The target is a bacterial N-(5'-phosphoribosyl)anthranilate isomerase: MNVRVKICGITRRQDAEHAIACGADALGLVFYPGSPRYVELEAACRLVEGLPPFVSLVGLFVNADAETIRRTAAACRLDLVQLHGDESPEDCRLPGLKVIKALRVRDRQSLQRVDDYRVDGLLLDAWCPESYGGTGKTFDWELAAGLARRRPLILAGGLNPDNVAEAVRRVAPFAVDVSSGVESSPGIKDPAKVAAFIANARKNAPAEDGVGGGVNC

The starting binder is a nanobody, numbered sequentially along its chain: EVQLVESGGGVVQPGGSLRLSCAASGFTISTQAMYWYRQAAGIERELIASITRSGKLYYVKSVKGRFTISRDNSENTMYLQMNSLRAEDTGLYYCATTDPNSSSLIEPSHWGQGTLVTVSS

Backbone model:
Amino acid sequence: MNVRVKICGITRRQDAEHAIACGADALGLVFYPGSPRYVELEAACRLVEGLPPFVSLVGLFVNADAETIRRTAAACRLDLVQLHGDESPEDCRLPGLKVIKALRVRDRQSLQRVDDYRVDGLLLDAWCPESYGGTGKTFDWELAAGLARRRPLILAGGLNPDNVAEAVRRVAPFAVDVSSGVESSPGIKDPAKVAAFIANARKNAPAEDGVGGGVNC
Amino acid sequence: EVQLVESGGGVVQPGGSLRLSCAASGFTISTQAMYWYRQAAGIERELIASITRSGKLYYVKSVKGRFTISRDNSENTMYLQMNSLRAEDTGLYYCATTDPNSSSLIEPSHWGQGTLVTVSS
């Protein structure tokens, strides 16, 4: 089974169409004005109108109230919503909507409550701060792999065409997510990078877990 | 090198006004989205206003109608005009922007040092 690929931060129709043509499984639209990839509701609805089936549309929100989330999801016919702020487990209970909760990994406390989130998927935004004089924090691949074994995990944060194959091999996530790693500028996708990211995420990487012959790529 | 320097903070009475400035260097402000954030004591920074590359404006509900964001491209400076100030507007005000190579989806890549606004009687 090939890993699923989400291209996030779509702001232009041509980038959506190209990502789909390259085999993206999901497109992300950012409805948070604090992001350089923000797309206004009316523009987003025009952007996604007439896109083909079997591509999931994911709306990204940060600390938005439930009424705003539901109205936006209905207007653009979103398939999922992604909560990327400080939303509590209770805030993620949105009957009638599929929910992804993004966990921003700024410290170990943010991961201690992962099991409290009863959501359809977890997105691990794994950006780690730069080190202070050689004492830096690095992304914990084993923590991510552990989560991936017990939850539908979407690996994000700092992925690009050059590192995605290793990330998939080390973590075995349900999906990978990319935004800036395939851009020429914020919100503007680089077509060659998008194609390379998707292809590299799906390289025939060996699943060496006692390779019971399950993987045919 | 991208730098952002805020100024214009101070002490003001409720109902008063202040104008904050964010002088930018190392990039042209019309080429990137610009943001104002506010941090009250004991609370994480929150976005309060933004202006996109194309000039589209956003305000959170608590400041809409009272605050106005603008920019002067000839001075490479962004402004926040704050009117009808209330005690809950007290806090550190930061300007921010995101460079094209930032990997963060929702957080600005560059921040100013902040300017303190105190609204007290």

All structures and binding effects here are computed estimates that experiments would still have to confirm.

## Step 1: Tyr35 to Trp and Ser102 to Asn

The binder bearing Tyr35 to Trp and Ser102 to Asn is predicted to outperform the starting design. In CDR1, Tyr35 rests against target Gly34, while the larger Trp also reaches target Pro36 and hydrogen-bonds to the backbone of Pro33. An indole suits such a loop, offering a broad face and an NH donor.

In CDR3, residue 102 keeps its backbone hydrogen bond to target Arg37 but loses the one to Ser180. Other losses include the salt bridge from binder Glu107 to target Arg104. Neither mutation can take sole credit, and both enter the template, the best design so far.

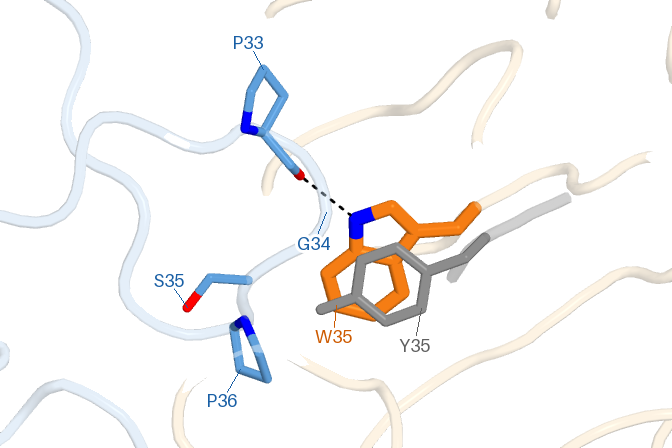
Tyr35 to Trp beside target Pro33 through Pro36, with the old side chain gray, the new one orange and target residues blue. The close-ups each come from a single predicted structure, whose polar contacts are dashed; the text goes by what most predictions agree on, which may be fewer bonds.

## Step 2: Lys56 to Ser

The Lys56 to Ser variant, set against the template, is a stronger predicted binder. Lys56 in CDR2 forms a salt bridge with target Glu40, which Ser only grazes. Meanwhile, target Arg37 trades its hydrogen bond with binder Asn102 for one with Ser103. The salt bridge may not repay the cost of ordering and desolvating a lysine. Ser56 is carried forward.

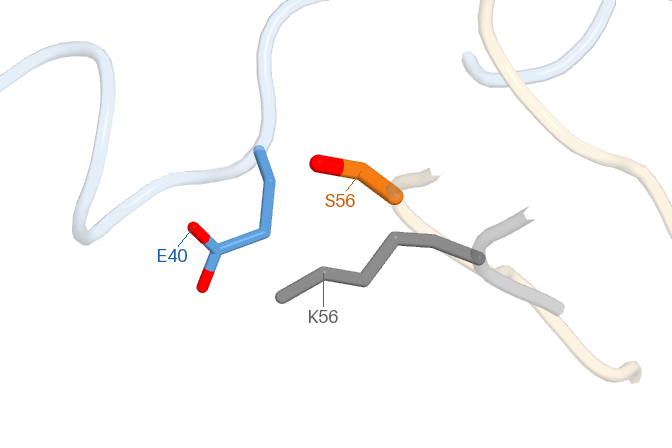
Lys56 to Ser next to target Glu40.

## Step 3: Ser56 to Arg

Ser56 to Arg is classed as strongly affinity-reducing in the prediction. Arg restores the salt bridge to target Glu40, and the hydrogen bond from binder Ser103 to target Arg37 disappears. Both long cations now trail Ser, which suggests that a small side chain matters more here than charge pairing. The template keeps Ser56.

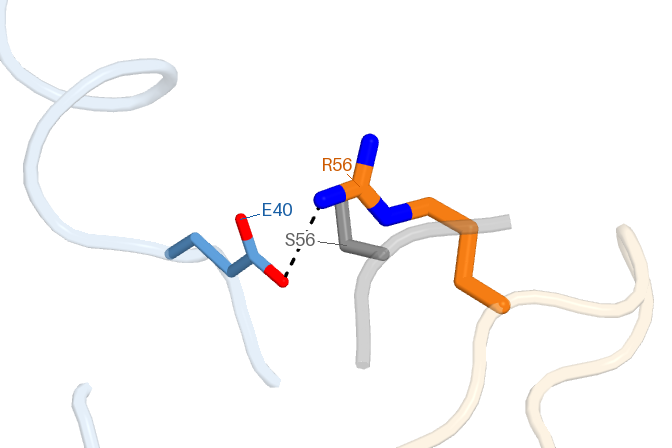
Ser56 to Arg next to target Glu40.

## Step 4: Leu105 to Val

The computed effect of Leu105 to Val is highly unfavorable for binding. Either residue at this CDR3 position makes a backbone hydrogen bond to target Ser35 and touches Leu60, and Val adds target His84. However, binder Ser103 loses its bond to target Arg37. Perhaps a shorter, beta-branched side chain shifts the loop at its neighbors' expense. Leu105 stays.

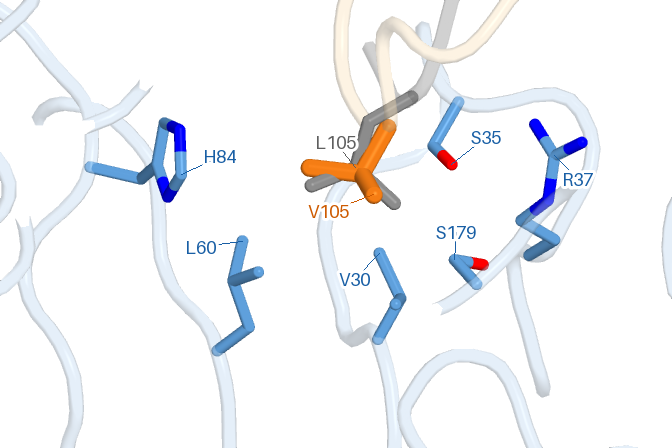
Leu105 to Val among target Val30, Ser35, Arg37, Leu60, His84 and Ser179.

## Step 5: Thr98 to Trp

With Thr98 to Trp, predicted affinity is greatly diminished versus the template. Thr98 in CDR3 sits against target Pro36 and Pro186. The variant cannot be placed reliably on the target, so there are no new contacts to read, although an indole may simply be too large for that space. Thr98 is retained.

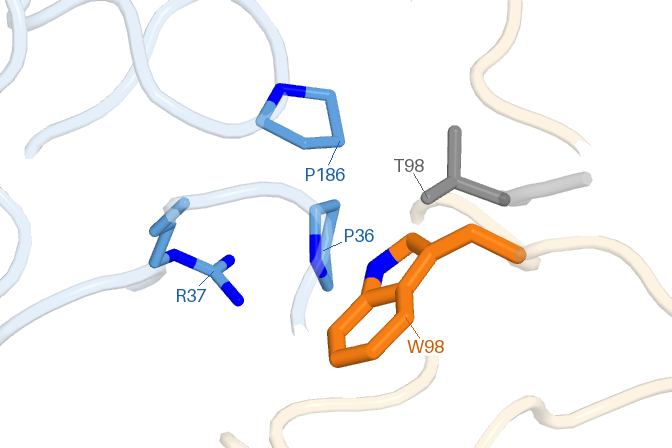
Thr98 to Trp with target Pro36, Arg37 and Pro186.

## Step 6: Pro108 to Tyr

Where Pro108 is changed to Tyr, the binder's expected affinity falls steeply. Pro108 only brushes target Gly34, and the Tyr variant has no dependable binding geometry. So light a contact does not explain the drop; proline may instead help hold CDR3 in shape. The template is unchanged.

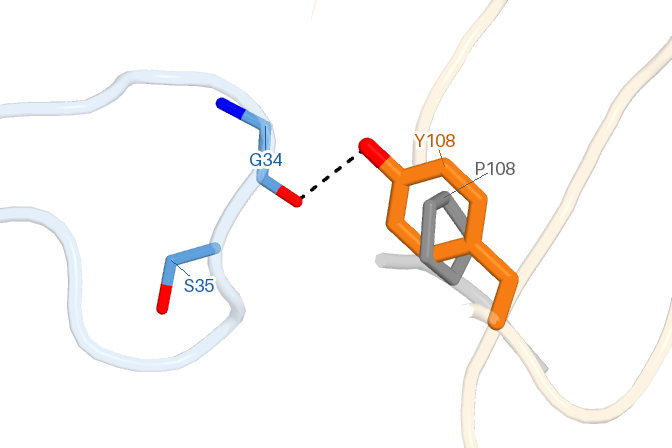
Pro108 to Tyr near target Gly34 and Ser35.

## Step 7: Ser103 to Trp

The binder bearing Ser103 to Trp is predicted to underperform the template by a wide margin. Ser103 hydrogen-bonds to target Arg37. Trp exchanges that for a backbone bond to target Ser180, while binder Ala33 gains contact with target Pro36. These additions seem a poor trade for a small hydroxyl that can partner the arginine, and Ser103 remains.

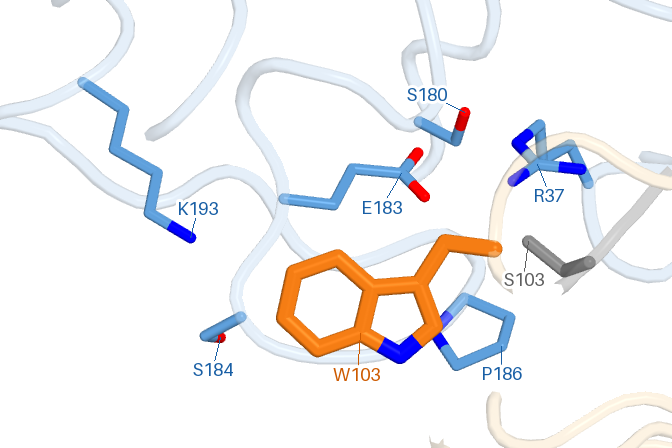
Ser103 to Trp among target Arg37, Ser180, Glu183, Ser184, Pro186 and Lys193.

## Step 8: Ser109 to Asp

Set against the template, the Ser109 to Asp variant is modelled as a stronger binder. Neither residue makes a lasting contact with the target, and the one gain is elsewhere, between binder Ala33 and target Pro36. The contacts give no direct explanation, though an effect on CDR3 shape or overall charge is possible. Asp109 joins the template.

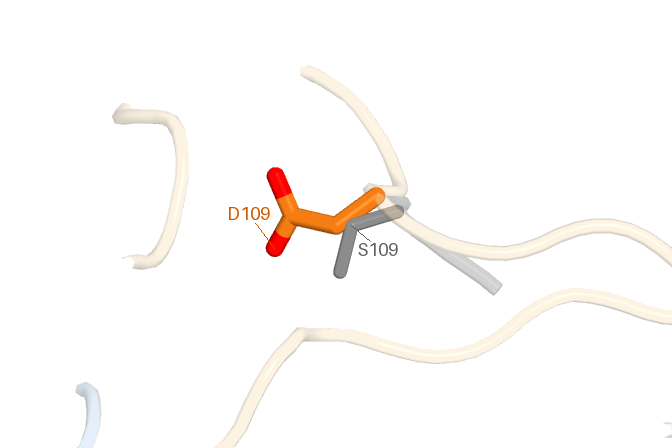
Ser109 to Asp, with no target residue near enough to draw.

## Step 9: Trp35 to Tyr and Thr98 to Val

The pair Trp35 to Tyr and Thr98 to Val is computed to be affinity-reducing. Val98 keeps threonine's contacts with target Pro36 and Pro186. Tyr35 still touches target Gly34, but stops packing against Ser35 and Pro36, and its hydrogen bond moves from the backbone of target Pro33 to that of Ser35. Binder Arg53 also switches partners, from target Ser185 to the Pro186 backbone. The smaller ring is a plausible cause, but the two mutations are not separated. Neither is kept.

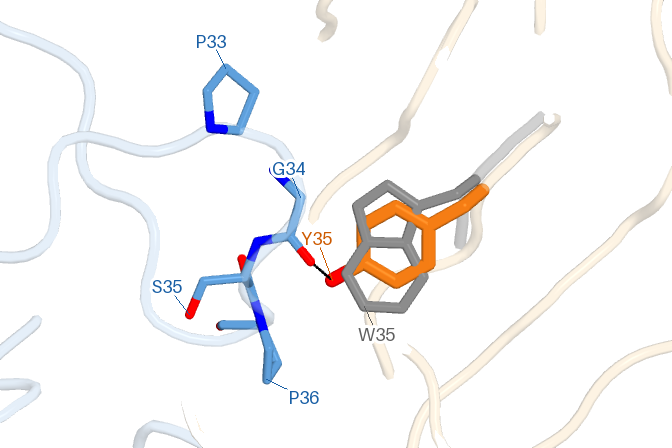
Trp35 to Tyr beside target Pro33, Gly34, Ser35 and Pro36.

## Step 10: Pro100 to Leu

Pro100 to Leu has a very unfavorable predicted effect on binding. Pro100 in CDR3 skims target Ser184, Ser185 and Pro186, whereas Leu presses against Glu183 and Ser185. Binder Ser103 then leaves target Arg37 and Pro186 to bond with Trp127, and binder Ala33 loses target Pro36. This looks like a loop rearranging without its rigid proline. Pro100 stays.

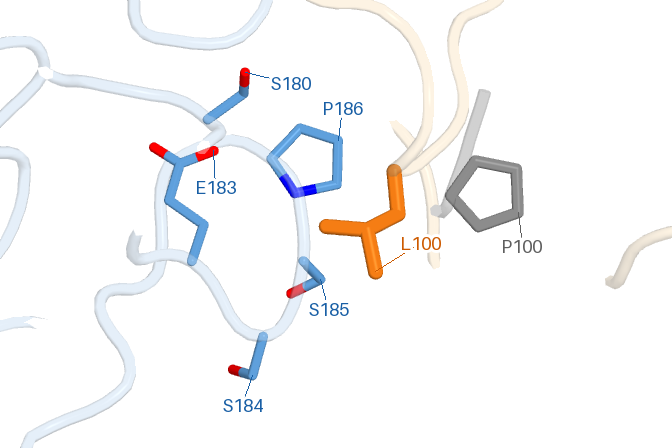
Pro100 to Leu with target Ser180 and Glu183 through Pro186.

## Step 11: Trp35 to Val and Ser103 to Tyr

Together, Trp35 to Val and Ser103 to Tyr leave modelled affinity far below the template's. Trp35 normally covers target Pro33 through Pro36, and binder Ser103 engages target Arg37 and Pro186. With both replaced, no trustworthy arrangement of the complex emerges. Lost packing, crowding by the tyrosine or both could be responsible, and the pair is dropped.

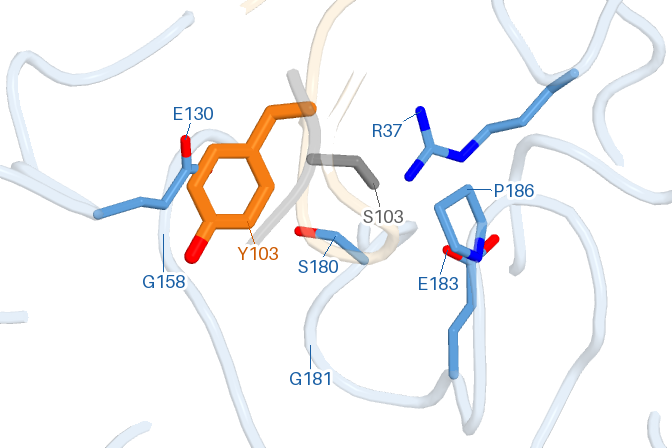
Ser103 to Tyr, with the variant laid onto the template's pose, near target residues including Arg37, Ser180, Glu183 and Pro186.

## Step 12: Ala33 to Met and Asn102 to Gly

Where Ala33 to Met and Asn102 to Gly are made, predicted affinity drops sharply. Met33 in CDR1 keeps alanine's contact with target Pro36 and adds Tyr38. Gly102 makes a backbone hydrogen bond to target Arg37, where Asn had no steady partner. Yet binder Ser103 loses Arg37, and both it and binder Thr98 lose target Pro186. Either added bulk or added flexibility might displace CDR3. Neither mutation is carried forward.

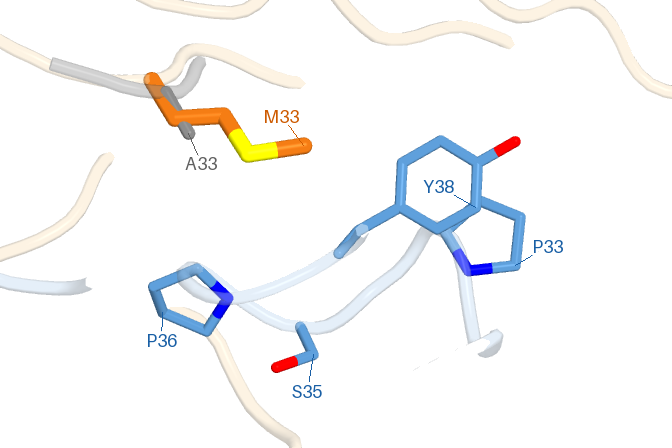
Ala33 to Met beside target Pro33, Ser35, Pro36 and Tyr38.

## Step 13: Leu105 to Ile and Glu107 to Asp

The binder bearing Leu105 to Ile and Glu107 to Asp is expected to fall far short of the template. Ile105 keeps the backbone bond to target Ser35 and adds packing against Cys8, Val30, Arg37, Leu60 and His84. Binder residue 107 stays peripheral, grazing target Arg104 instead of Gly34. Binder Asn102 picks up target Arg37 and Ser180, while binder Ser103 loses Arg37 and Pro186. The echo of Val105 suggests that beta-branching is a problem, though Asp107 may contribute. The template stands.

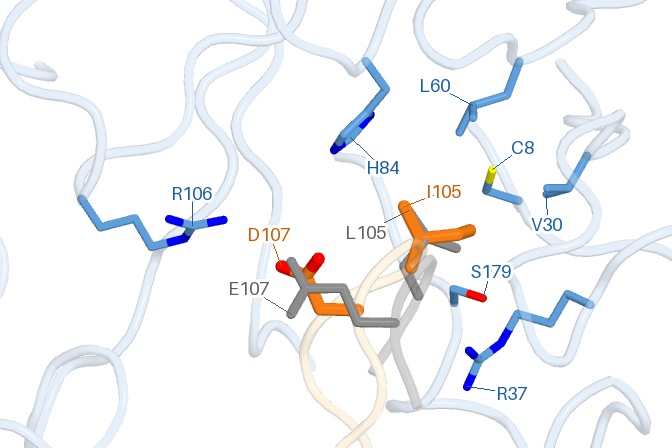
Leu105 to Ile and Glu107 to Asp with target Cys8, Val30, Arg37, Leu60, His84, Arg106 and Ser179.

## Step 14: Ser104 to Gly

The Ser104 to Gly variant is a much weaker predicted binder than the template. The backbone hydrogen bond to target Arg37 survives, and only the contact between binder Ser103 and target Pro186 goes. That hardly accounts for the size of the effect; glycine may make the loop too flexible. Ser104 is kept.

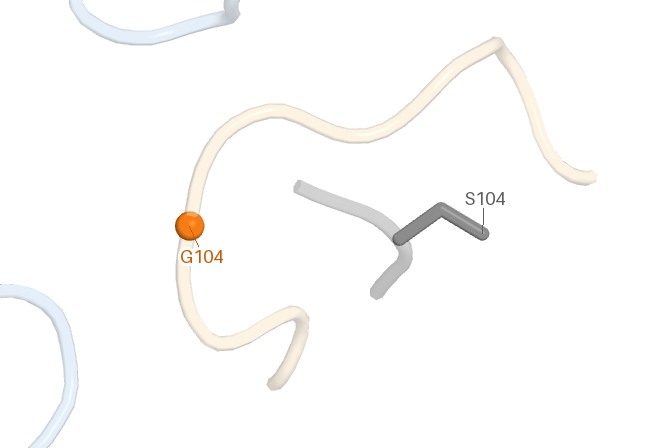
Ser104 to Gly, with the old binder laid onto the new pose and no target residue close enough to draw.

## Step 15: Trp35 to Val

On its own, Trp35 to Val is predicted to be strongly affinity-reducing. Val reaches only target Gly34, giving up Ser35, Pro36 and the hydrogen bond to the Pro33 backbone. Binder Ser50 bonds to that backbone instead, but binder Arg53 and Ser103 lose their bonds to target Ser185 and Arg37, respectively. This isolates position 35 and suggests that the indole helps seat the wider interface. Trp35 stays.

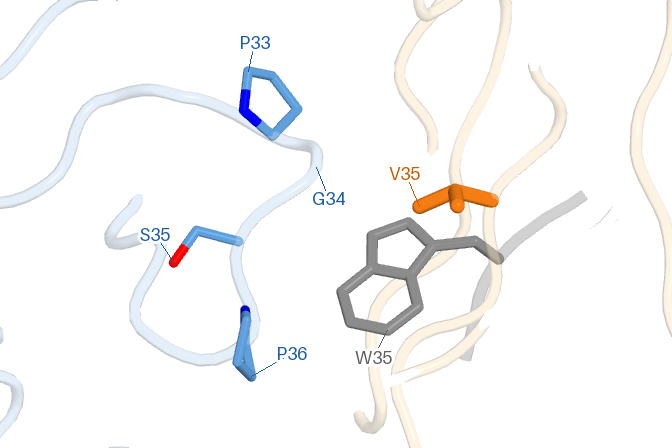
Trp35 to Val beside target Pro33 through Pro36.

## The best design and what the target wants

The best design is the template from step 8, carrying Tyr35 to Trp, Lys56 to Ser, Ser102 to Asn and Ser109 to Asp. It is predicted to bind far better than the start, with a confidently modelled interface.

Its sequence is: EVQLVESGGGVVQPGGSLRLSCAASGFTISTQAMWWYRQAAGIERELIASITRSGSLYYVKSVKGRFTISRDNSENTMYLQMNSLRAEDTGLYYCATTDPNNSSLIEPDHWGQGTLVTVSS

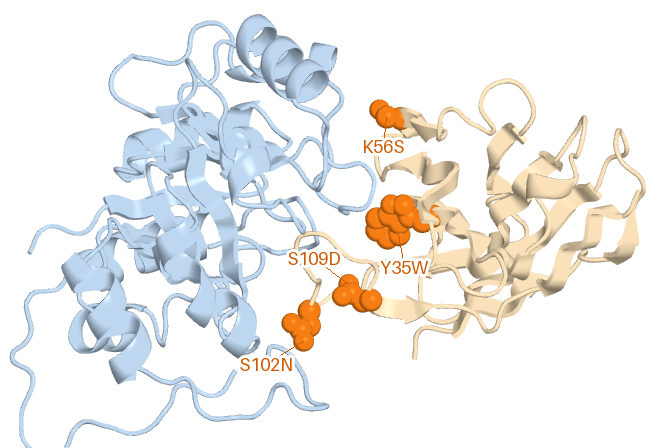
The final complex, with the target pale blue, the binder pale orange and side chains that differ from the start as orange spheres.

The predictions favor a binder that covers the target loop from Pro33 to Arg37. Binder Trp35 supplies a broad ring and a hydrogen bond, while binder Ala33, Leu47, Tyr58 and a compact Thr98 rest on that loop's prolines. In CDR3, a small polar Ser103 and the Ser104 backbone hold target Arg37, and Leu is preferred at 105, where the backbone bonds to target Ser35. Binder Ile106, against target Tyr32, Val62 and His84, and binder Arg53, bonded to target Ser185, complete the interface, although neither is varied here. At the binder's edges, Ser is favored at 56 and Asp at 109.

The same predictions argue against long cations at binder position 56, bulky aromatics at 98 or 103, Val at 35 or 105, Gly at 104, and the replacements tried for Pro100 and Pro108. Extra contacts alone are a poor guide, since several variants that gain them lose the bond from binder Ser103 to target Arg37 and are predicted to bind much more weakly.